A tryptophan, the only one in the sequence, lies among the leucines of a largely helical site on the target, a DUF2383 domain-containing protein from Arcticibacter. The binder is a 70-residue minibinder.

Target sequence: MSYSENYNKQLHRLYKILQASHKGYLEAKNHTESSELKDLFEKYAIDRELLTQQMRDKIAHYGGNADLDHDDAVGLLHRGWLSLKTSLTANTAQNILESCRNADQVALDAYDDALQGEILNDFELKTFLMEQRLNINENYTELDRRYFSLFKKNPSL

Starting binder sequence: MDAFAFFFFFLFAEQFGDPEAAARFLRAAARSGDRRGTERSVLRALREHGYDSPDSPAYRAFRRVFRDDR

A model of the two together, with the target as the first chain:
């Protein structure tokens, strides 16, 4: 199987986005009090972890190395995150949901960008990305529905 | 800007080098709240951790949204 520089660039970008959303849903779970929302965020974190693992394996299958994308900027920010609370407003369930919605939209847009290029000519890779995108979109649709149902009309802090 | 939105902004700017994705979180925060208050809180957070220089992708994205937004 050939591995083009364009495939490498696109798959590694998607891998990084999956890592970010996985960590984001773990943080969302830890910073919400609602048991219903905690269960939702845990499910989405598990889904994203699986997608991340699949992408790491796919990158390896095409001769890439996902470990070259390893950067612990998230760890550095997490360690300072609580100290940043004095500079930033406190989290609310609404703000957490909105940020997760935005992150999922970033992911969906990135998959759409990847699916517009050379990947269309590789049926196996196209199918793989479309299946991952489907999972992300299902998470996003449920998240969006809950956001509007719970907070759109009368947000609470 | 809440800490969770800042988390995603910083992650996309510094780890992923994706200024459009990073700016999306700043613009969302500015639209949903006090734009000037958002600007001040983000700048303060960047300063607290030494990311308030032109060498920082997060600072450049911040400047793009609040100084050069088109």
């Amino acid at each position: 199987m050939s591995y083009s520089e364009n495939y490498n660039k696109q798959l590694h970008r998607l891998y990084k986005i999956l890592q970010a959303s996985h960590k984001g849903y773990l943080e969302a779970k830890n910073h919400t009090e609602s048991s219903e929302l905690k269960d939702l965020f845990e499910k989405y974190a598990i889904d994203r972890e699986l997608l991340t693992q699949q992408m790491r394996d796919k990158i390896a299958h095409y001769g890439g190395n996902a470990d070259l994308d390893h950067d612990d900027a998230v760890g550095l920010l997490h360690r300072g995150w609580l100290s940043l609370k004095t500079s930033l407003t406190a989290n609310t369930a609404q703000n957490i949901l909105e940020s997760c919605r935005n992150a999922d939209q970033v992911a969906l847009d990135a998959y759409d960008d990847a699916l517009q290029g050379e990947i269309l000519n590789d049926f196996e890779l196209k199918t793989f990305l479309m299946e991952q995108r489907l999972n992300i979109n299902e998470n996003y649709t449920e998240l969006d529905r809950r956001y509007f149902s719970l907070f759109k009309k009368n947000p609470s802090l | 800007m809440d800490a969770f939105a800042f988390f995603f902004f910083f992650l996309f700017a510094e780890q992923f080098g994706d200024p459009e994705a990073a700016a999306r979180f700043l613009r969302a925060a500015a639209r949903s709240g006090d734009r000037r208050g958002t600007e001040r809180s983000v700048l303060r957070a960047l300063r607290e951790h030494g990311y308030d220089s032109p060498d920082s992708p997060a600072y450049r994205a911040f400047r793009r949204v609040f100084r050069d937004d088109r």

Every structure here is a model, and every verdict on binding is a prediction drawn from the modeled interface, not a measurement.

That tryptophan, Trp81, and the target's Leu77, Leu84 and Leu88 form a hydrophobic patch that meets the binder's first and third helices. The binder's first helix also lays phenylalanines against small target residues such as Ala20, Gly24, Ala28, Ser99 and Ala103, and its N-terminus hydrogen bonds to the target loop at Thr89. Each mutant is made from, and compared with, the current lead, which at first is the starting design.

F25V alters the binder's second helix, where Phe25 packs against the target's Asn102, Ala103 and Val106. The mutation is predicted to weaken binding and is not kept. The mutant cannot be placed on the target with confidence, so its contacts are unknown, but valine may be too short to cover this surface and is also a poorer helix former.

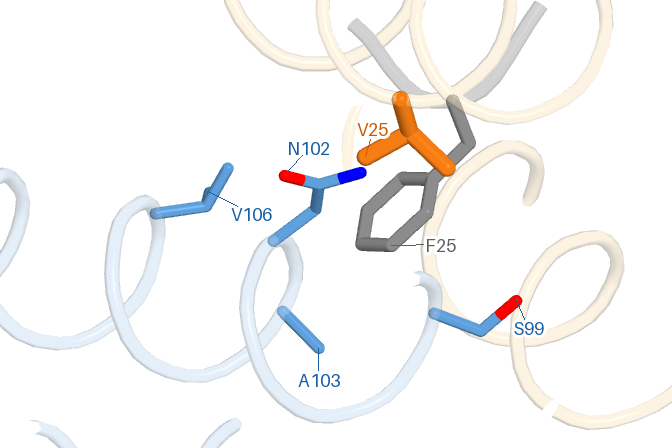
F25V near the target's Asn102, Ala103 and Val106, with the old side chain in gray, the new one in orange and target residues in blue. In every panel, a dashed line is a polar contact in that particular model; only those that persist from model to model count as bonds in the text.

M1Y changes the binder's first residue, whose backbone hydrogen bonds to that of the target's Thr89. The result is a predicted loss, with no reliable bound model, and Met1 stays. Tyrosine could in principle make the same backbone bond, so the contacts do not explain the loss.

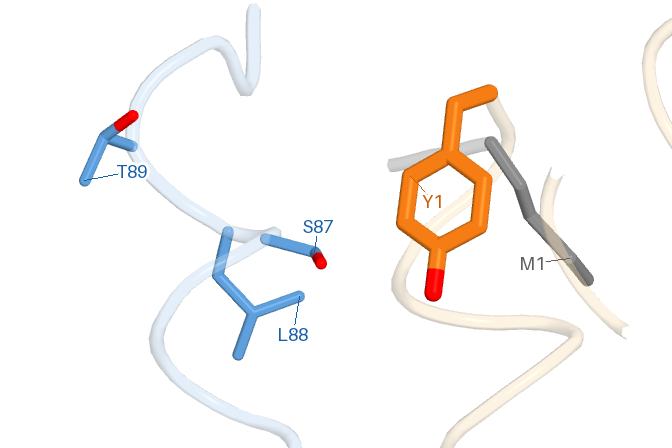
M1Y beside the target's Ser87, Leu88 and Thr89.

A3D/S41K introduces two charges. The binder's Ala3 packs on the target's Leu88 and shares a backbone hydrogen bond with Thr89, while the binder's Ser41, in the third helix, only grazes the target's Ser87 and Leu88. The pair is predicted to be severely damaging and is dropped. No dependable pose emerges. Charge beside a leucine may be costly, but the effects of the two mutations cannot be separated.

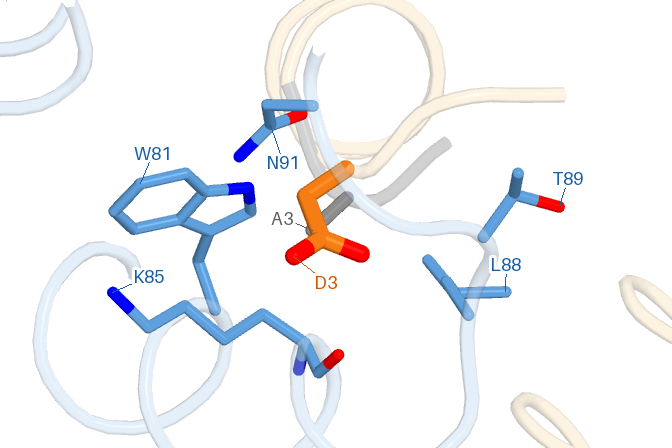
A3D, with the target's Trp81, Leu88, Thr89 and Asn91.

In H49L, the residue replaced is a third-helix histidine resting on the target's Leu84. A large predicted gain makes this mutant the current lead. Leu49 keeps that contact, and the binder's first helix makes new ones: Phe7 with the target's Glu27, Phe10 with Ala73 and Leu11 with Lys23. The binder's Phe25 loses the target's Val106. Leucine probably suits the hydrophobic patch better than an imidazole, whose polar nitrogens are costly to bury without partners.

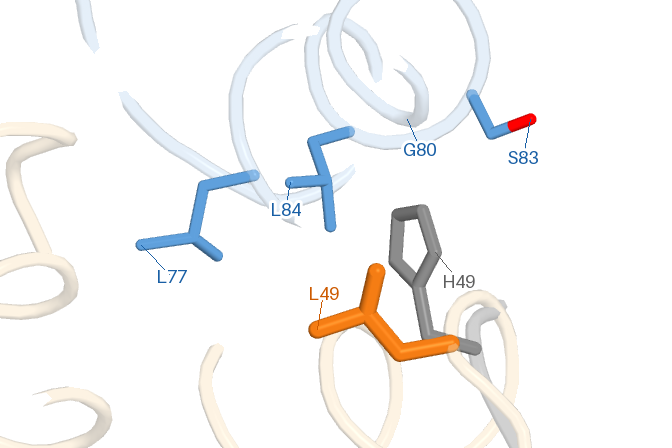
H49L among the target's Leu77, Gly80, Ser83 and Leu84.

F8K/F10Y changes two rings of the binder's first helix. Phe8 lies on the target's Gly24, Ser99 and Ala103, and Phe10 on its Ala73, Leu76 and Leu77. Binding is predicted to weaken sharply, and the lead stands. The bound arrangement is too uncertain to interpret. A lysine charge buried among small, uncharged residues is a plausible cause, although the tyrosine may contribute.

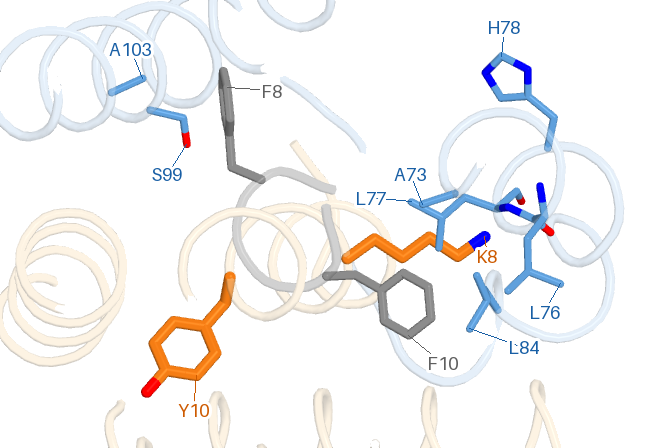
F8K/F10Y laid onto the earlier design's pose, with the target's Ala73, Leu76, Leu77, Ser99 and Ala103.

L11M/A28I exchanges the binder's Leu11, which contacts the target's Ala20 and Lys23, and the binder's Ala28, which hardly reaches the target's Asn102. Together the mutations give a predicted loss and are set aside. Met11 extends to the target's Val74 while retaining the old partners, and Ile28 now packs on Asn102. The added contacts do not account for the result, and neither mutation can be blamed individually.

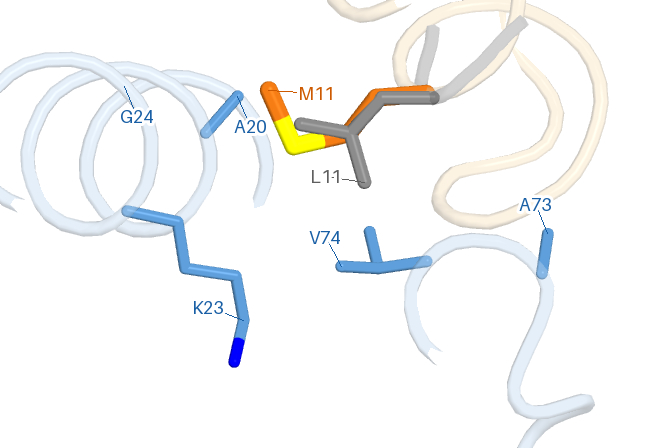
L11M near the target's Ala20, Lys23 and Val74.

F7Y adds a hydroxyl to the binder ring that sits against the target's Glu27, Val74 and Leu77. This is predicted to be strongly damaging, and the lead is unchanged. Tyr7 has the same partners, while the binder's Leu11 loses the target's Lys23 and its Phe25 regains Val106. These small shifts offer no clear reason for so large an effect.

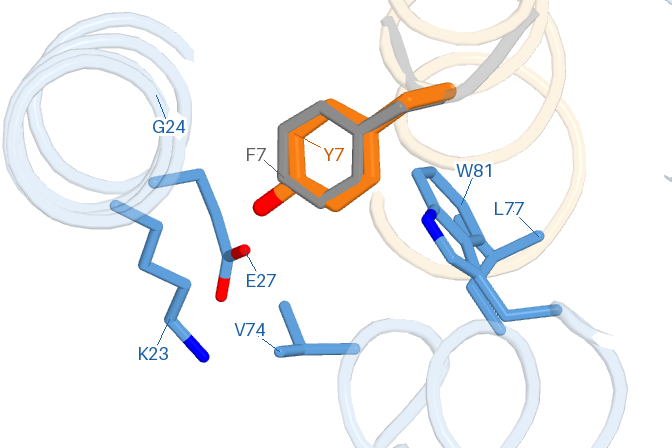
F7Y with the target's Glu27, Val74, Leu77 and Trp81.

F7Y/F8W combines that mutation with a larger ring in place of the binder's Phe8, which covers the target's Gly24, Ser99 and Ala103. The pair is predicted to strengthen binding, and both mutations pass into the current lead. Trp8 keeps the old contacts and adds the target's Ser21, while the binder's Gln15 gains a backbone hydrogen bond with the target's His70. Since F7Y alone is a predicted loss, the difference between these two mutants points to the tryptophan. Its broad indole probably fills more of the room left by the target's small side chains.

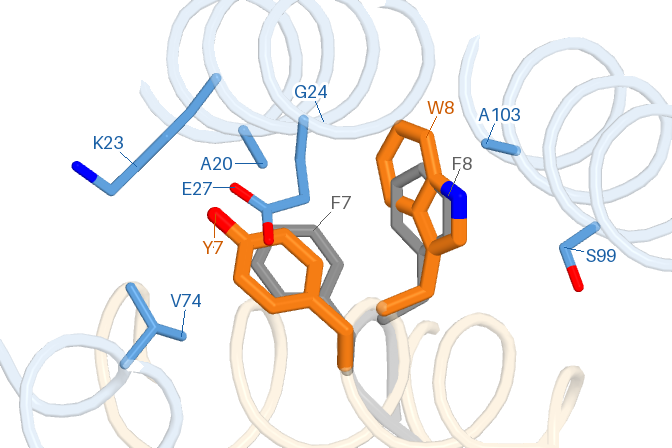
F7Y/F8W against the target's Gly24, Glu27, Val74, Ser99 and Ala103.

L49A shortens the binder's Leu49, which in this lead touches the target's Leu77 and Leu84. The predicted loss is large, so leucine is retained. Ala49 scarcely reaches either partner, and the binder's Phe6 also loses Leu77. Taken with the histidine comparison, this suggests that the position needs both nonpolar character and enough length to reach the patch.

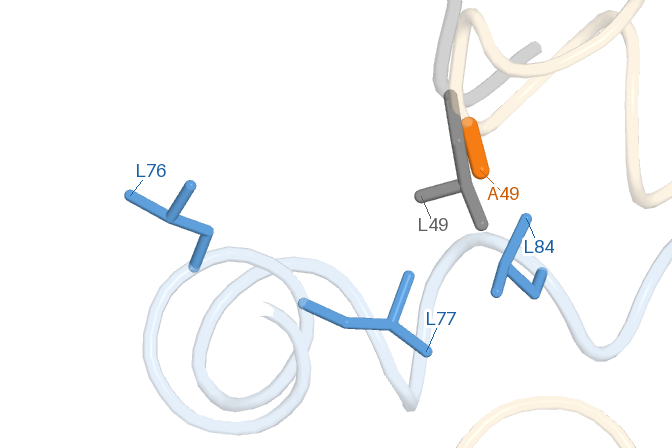
L49A facing the target's Leu76, Leu77 and Leu84.

F4V removes a ring from the start of the binder's first helix. Phe4 packs among the target's Glu27, Ala28, Ile96, Ser99 and Cys100, with a backbone hydrogen bond to Asn91. The mutation is predicted to weaken binding greatly and is discarded. Val4 keeps Ala28, Ile96 and the Asn91 bond and picks up the target's His31, but loses Glu27, Ser99 and Cys100. It seems too small to span the pocket between the target's helices.

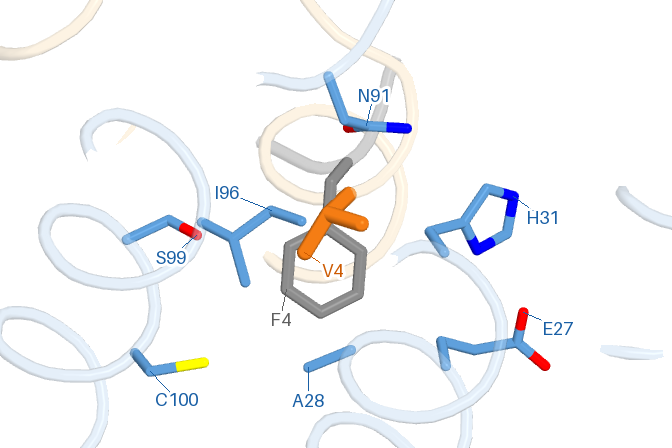
F4V with the target's Glu27, Ala28, His31, Ile96, Ser99 and Cys100.

F4H puts a smaller, polar ring in that same pocket in place of the binder's Phe4. A large predicted loss follows, and phenylalanine remains. His4 hydrogen bonds to the backbone of the target's Gly24 and packs on Ala28, Ser99 and Cys100, but gives up Glu27, Ile96 and the Asn91 bond. The new hydrogen bond apparently cannot make up for a full hydrophobic ring.

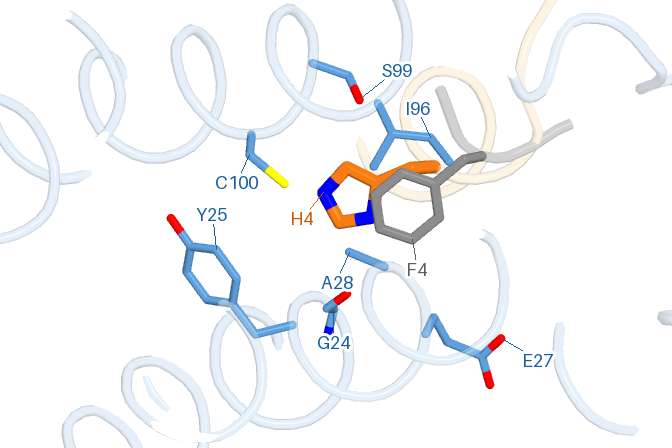
F4H among the target's Gly24, Ala28, Ile96, Ser99 and Cys100.

Q15H acts near the other end of the binder's first helix. Gln15 packs on the target's Lys23, Asp71 and Asp72, hydrogen bonds to the backbone of Ala73 and Val74, and bonds through its own backbone to His70. Histidine is predicted to be highly damaging and is not adopted. His15 bonds instead to the target's Gln19 and Asp71 and packs on Lys16. The flexible glutamine amide probably reaches the exposed backbone at the start of the target helix in a way the rigid ring cannot.

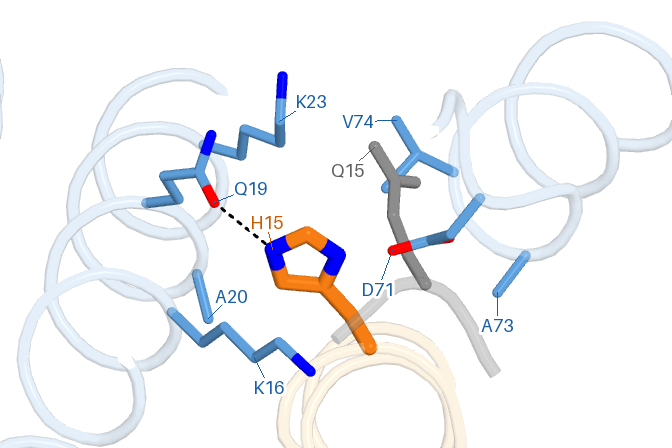
Q15H near the target's Lys16, Gln19, Asp71, Ala73 and Val74.

F4S/W8Q makes two aromatic binder positions polar: Phe4, in the pocket by the target's Ala28, Ile96 and Cys100, and Trp8, over its Ser21, Gly24, Ser99 and Ala103. The outcome is a large predicted loss, and both rings stay. No trustworthy complex is obtained. Removing so much nonpolar surface probably undermines the center of the interface, though the share of each mutation is unknown.

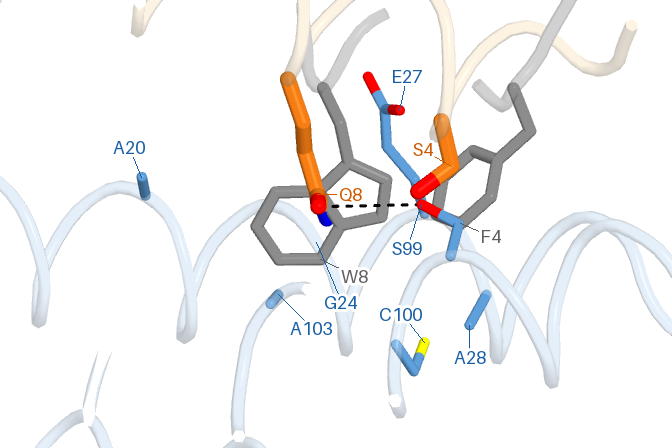
F4S/W8Q with the target's Gly24, Ala28, Ser99, Cys100 and Ala103.

D2P/L11E replaces the binder's Asp2, which packs on the target's Asn95 and makes a backbone hydrogen bond with Thr89, and its Leu11, now against the target's Ala20, Lys23 and Val74. The combination is predicted to weaken binding substantially and goes no further. Pro2 keeps Asn95, but the bonds from binder positions 2 and 3 to Thr89 disappear, and Glu11 touches only Ala20. Proline's lack of a backbone NH, or a carboxylate in a nonpolar spot, could be responsible.

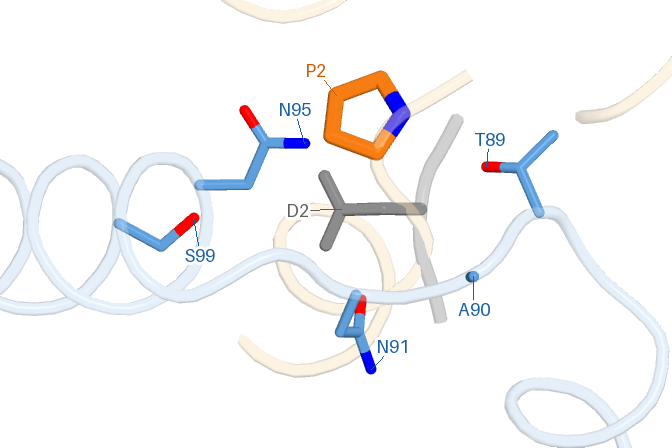
D2P beside the target's Thr89, Asn91 and Asn95.

M1L returns to the binder's Met1, held to the target's Thr89 by backbone hydrogen bonds. Leucine brings a large predicted loss and is not carried forward. Leu1 preserves those bonds and adds packing on the target's Leu88, while farther along the binder, Tyr7 loses the target's Val74, Leu11 loses Lys23 and Phe12 loses Ala20. The helix may sit differently, but the local contacts do not explain the result.

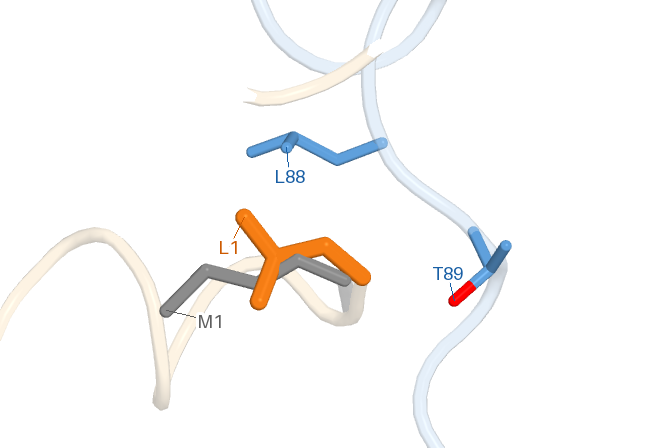
M1L next to the target's Leu88 and Thr89.

A45F enlarges a third-helix alanine of the binder that packs on the target's Leu88. It is predicted to be damaging, so the lead keeps Ala45. Phe45 contacts the target's Leu84 instead. The binder's Met1 and Asp2 each lose a bond to the target's Thr89, and its Ala3 loses Trp81, suggesting that the ring crowds the binder's N-terminus.

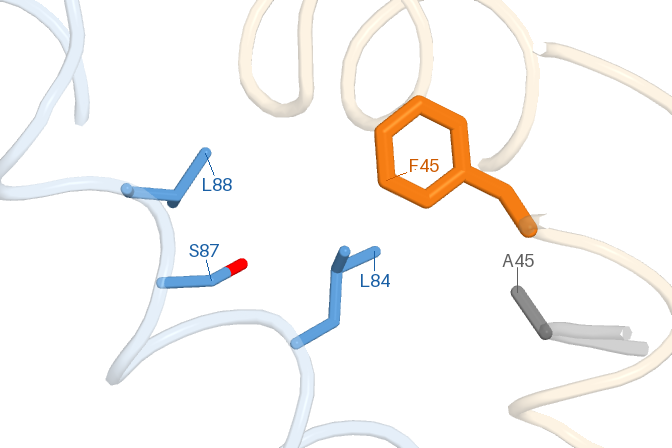
A45F with the target's Leu84, Ser87 and Leu88.

F16A trims the end of the binder's first helix, where Phe16 packs on the target's Lys16, Gln19, Ala20 and His70 and makes a backbone hydrogen bond with Lys16. The mutation is predicted to be advantageous and joins the current lead. Ala16 touches only Lys16, but the binder's Trp8 gains the target's Tyr25, Phe12 gains Ala103 while losing Ile17, and Gln15 trades its bond with His70 for one to the Asp71 backbone. Removing a bulky ring from this mostly polar rim may let the helix settle more favorably.

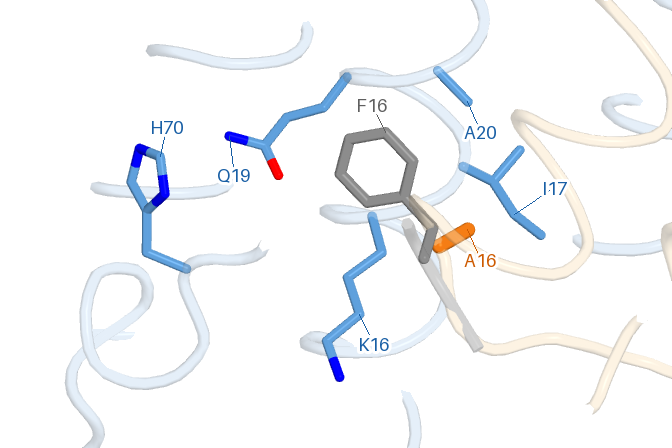
F16A near the target's Lys16, Gln19, Ala20 and His70.

Q15H/S41L changes the binder's Gln15, now bonded to the backbone of the target's Asp71, Ala73 and Val74, and its Ser41, at the fringe of the target's Ser87 and Leu88. The predicted loss is large, and neither mutation is kept. His15 packs on the target's Ala20 and Lys23 without those bonds, and Leu41 makes only glancing contact with Leu88. The result agrees with Q15H alone, although a contribution from S41L cannot be excluded.

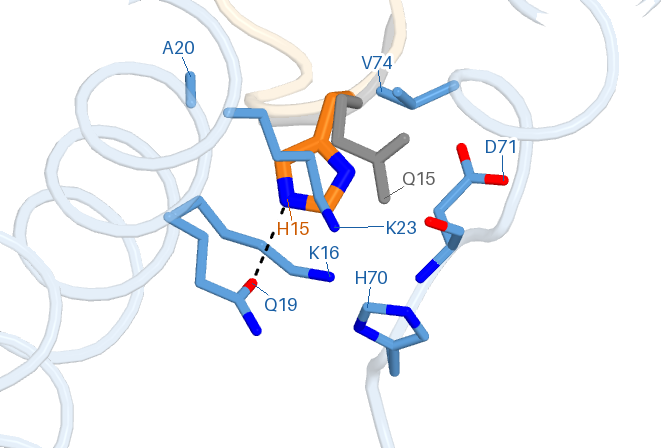
Q15H with the target's Ala20, Lys23, Asp71 and Val74.

F10M gives a flexible side chain to the binder position where Phe10 lies on the target's Ala73 and Leu77. It is predicted to be tolerated, with essentially no change, and the lead keeps phenylalanine. Met10 retains Leu77 but not Ala73, and the binder's Gln15 exchanges its bond to the target's Val74 for one to Lys23. Nonpolar contact with Leu77 appears sufficient here, with or without a ring.

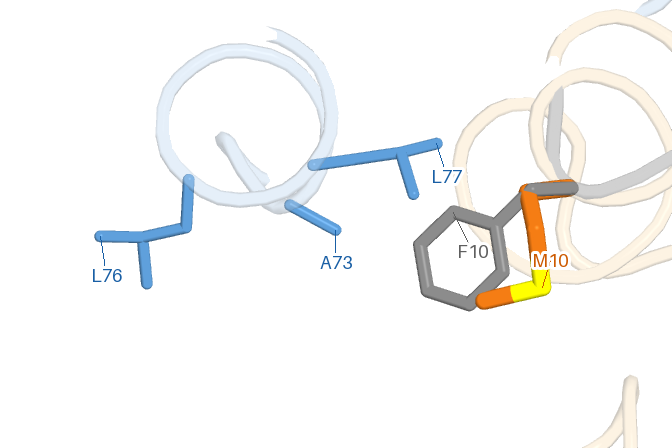
F10M beside the target's Ala73, Leu76 and Leu77.

The best design overall is F7Y/F8W/F16A/H49L, with a confidently modeled interface and a large predicted gain over the start.

Final binder sequence: MDAFAFYWFFLFAEQAGDPEAAARFLRAAARSGDRRGTERSVLRALRELGYDSPDSPAYRAFRRVFRDDR

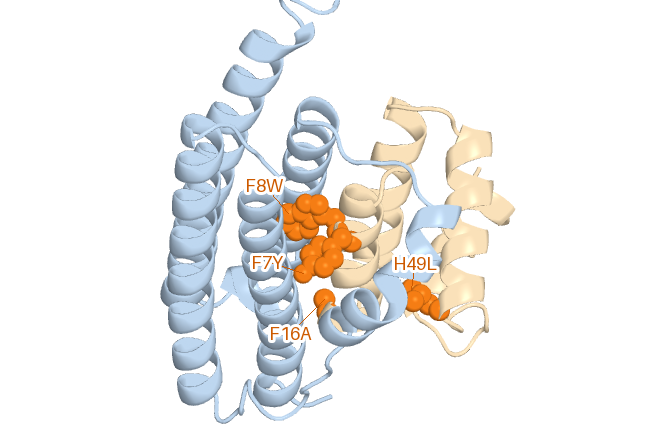
The final complex, with the target in pale blue, the binder in pale orange and side chains that differ from the start as orange spheres.

For this target, the predictions favor a binder helix that presents large aromatic side chains to a surface of small residues. Phenylalanine at binder position 4 fills the pocket by the target's Ala28, Ile96 and Cys100, and tryptophan at position 8 covers its Gly24, Ser99 and Ala103. The binder's Phe25 extends this packing toward the target's Asn102 and Val106, and leucine at position 49 suits the patch around the target's Leu84. Binder position 10 accepts phenylalanine or methionine, whereas Tyr7 is supported only in the company of Trp8.

At the edges, the predictions favor glutamine at binder position 15, bonding to the target backbone at Asp71, Ala73 and Val74, an unchanged N-terminus against the target's Thr89, and alanine over phenylalanine at binder positions 16 and 45. They argue against smaller or polar residues at positions 4 and 49, valine at 25 and histidine at 15. Charges at positions 3, 8 and 11 also look unfavorable, though each is seen only alongside another mutation. Added contacts alone are no assurance of a predicted gain.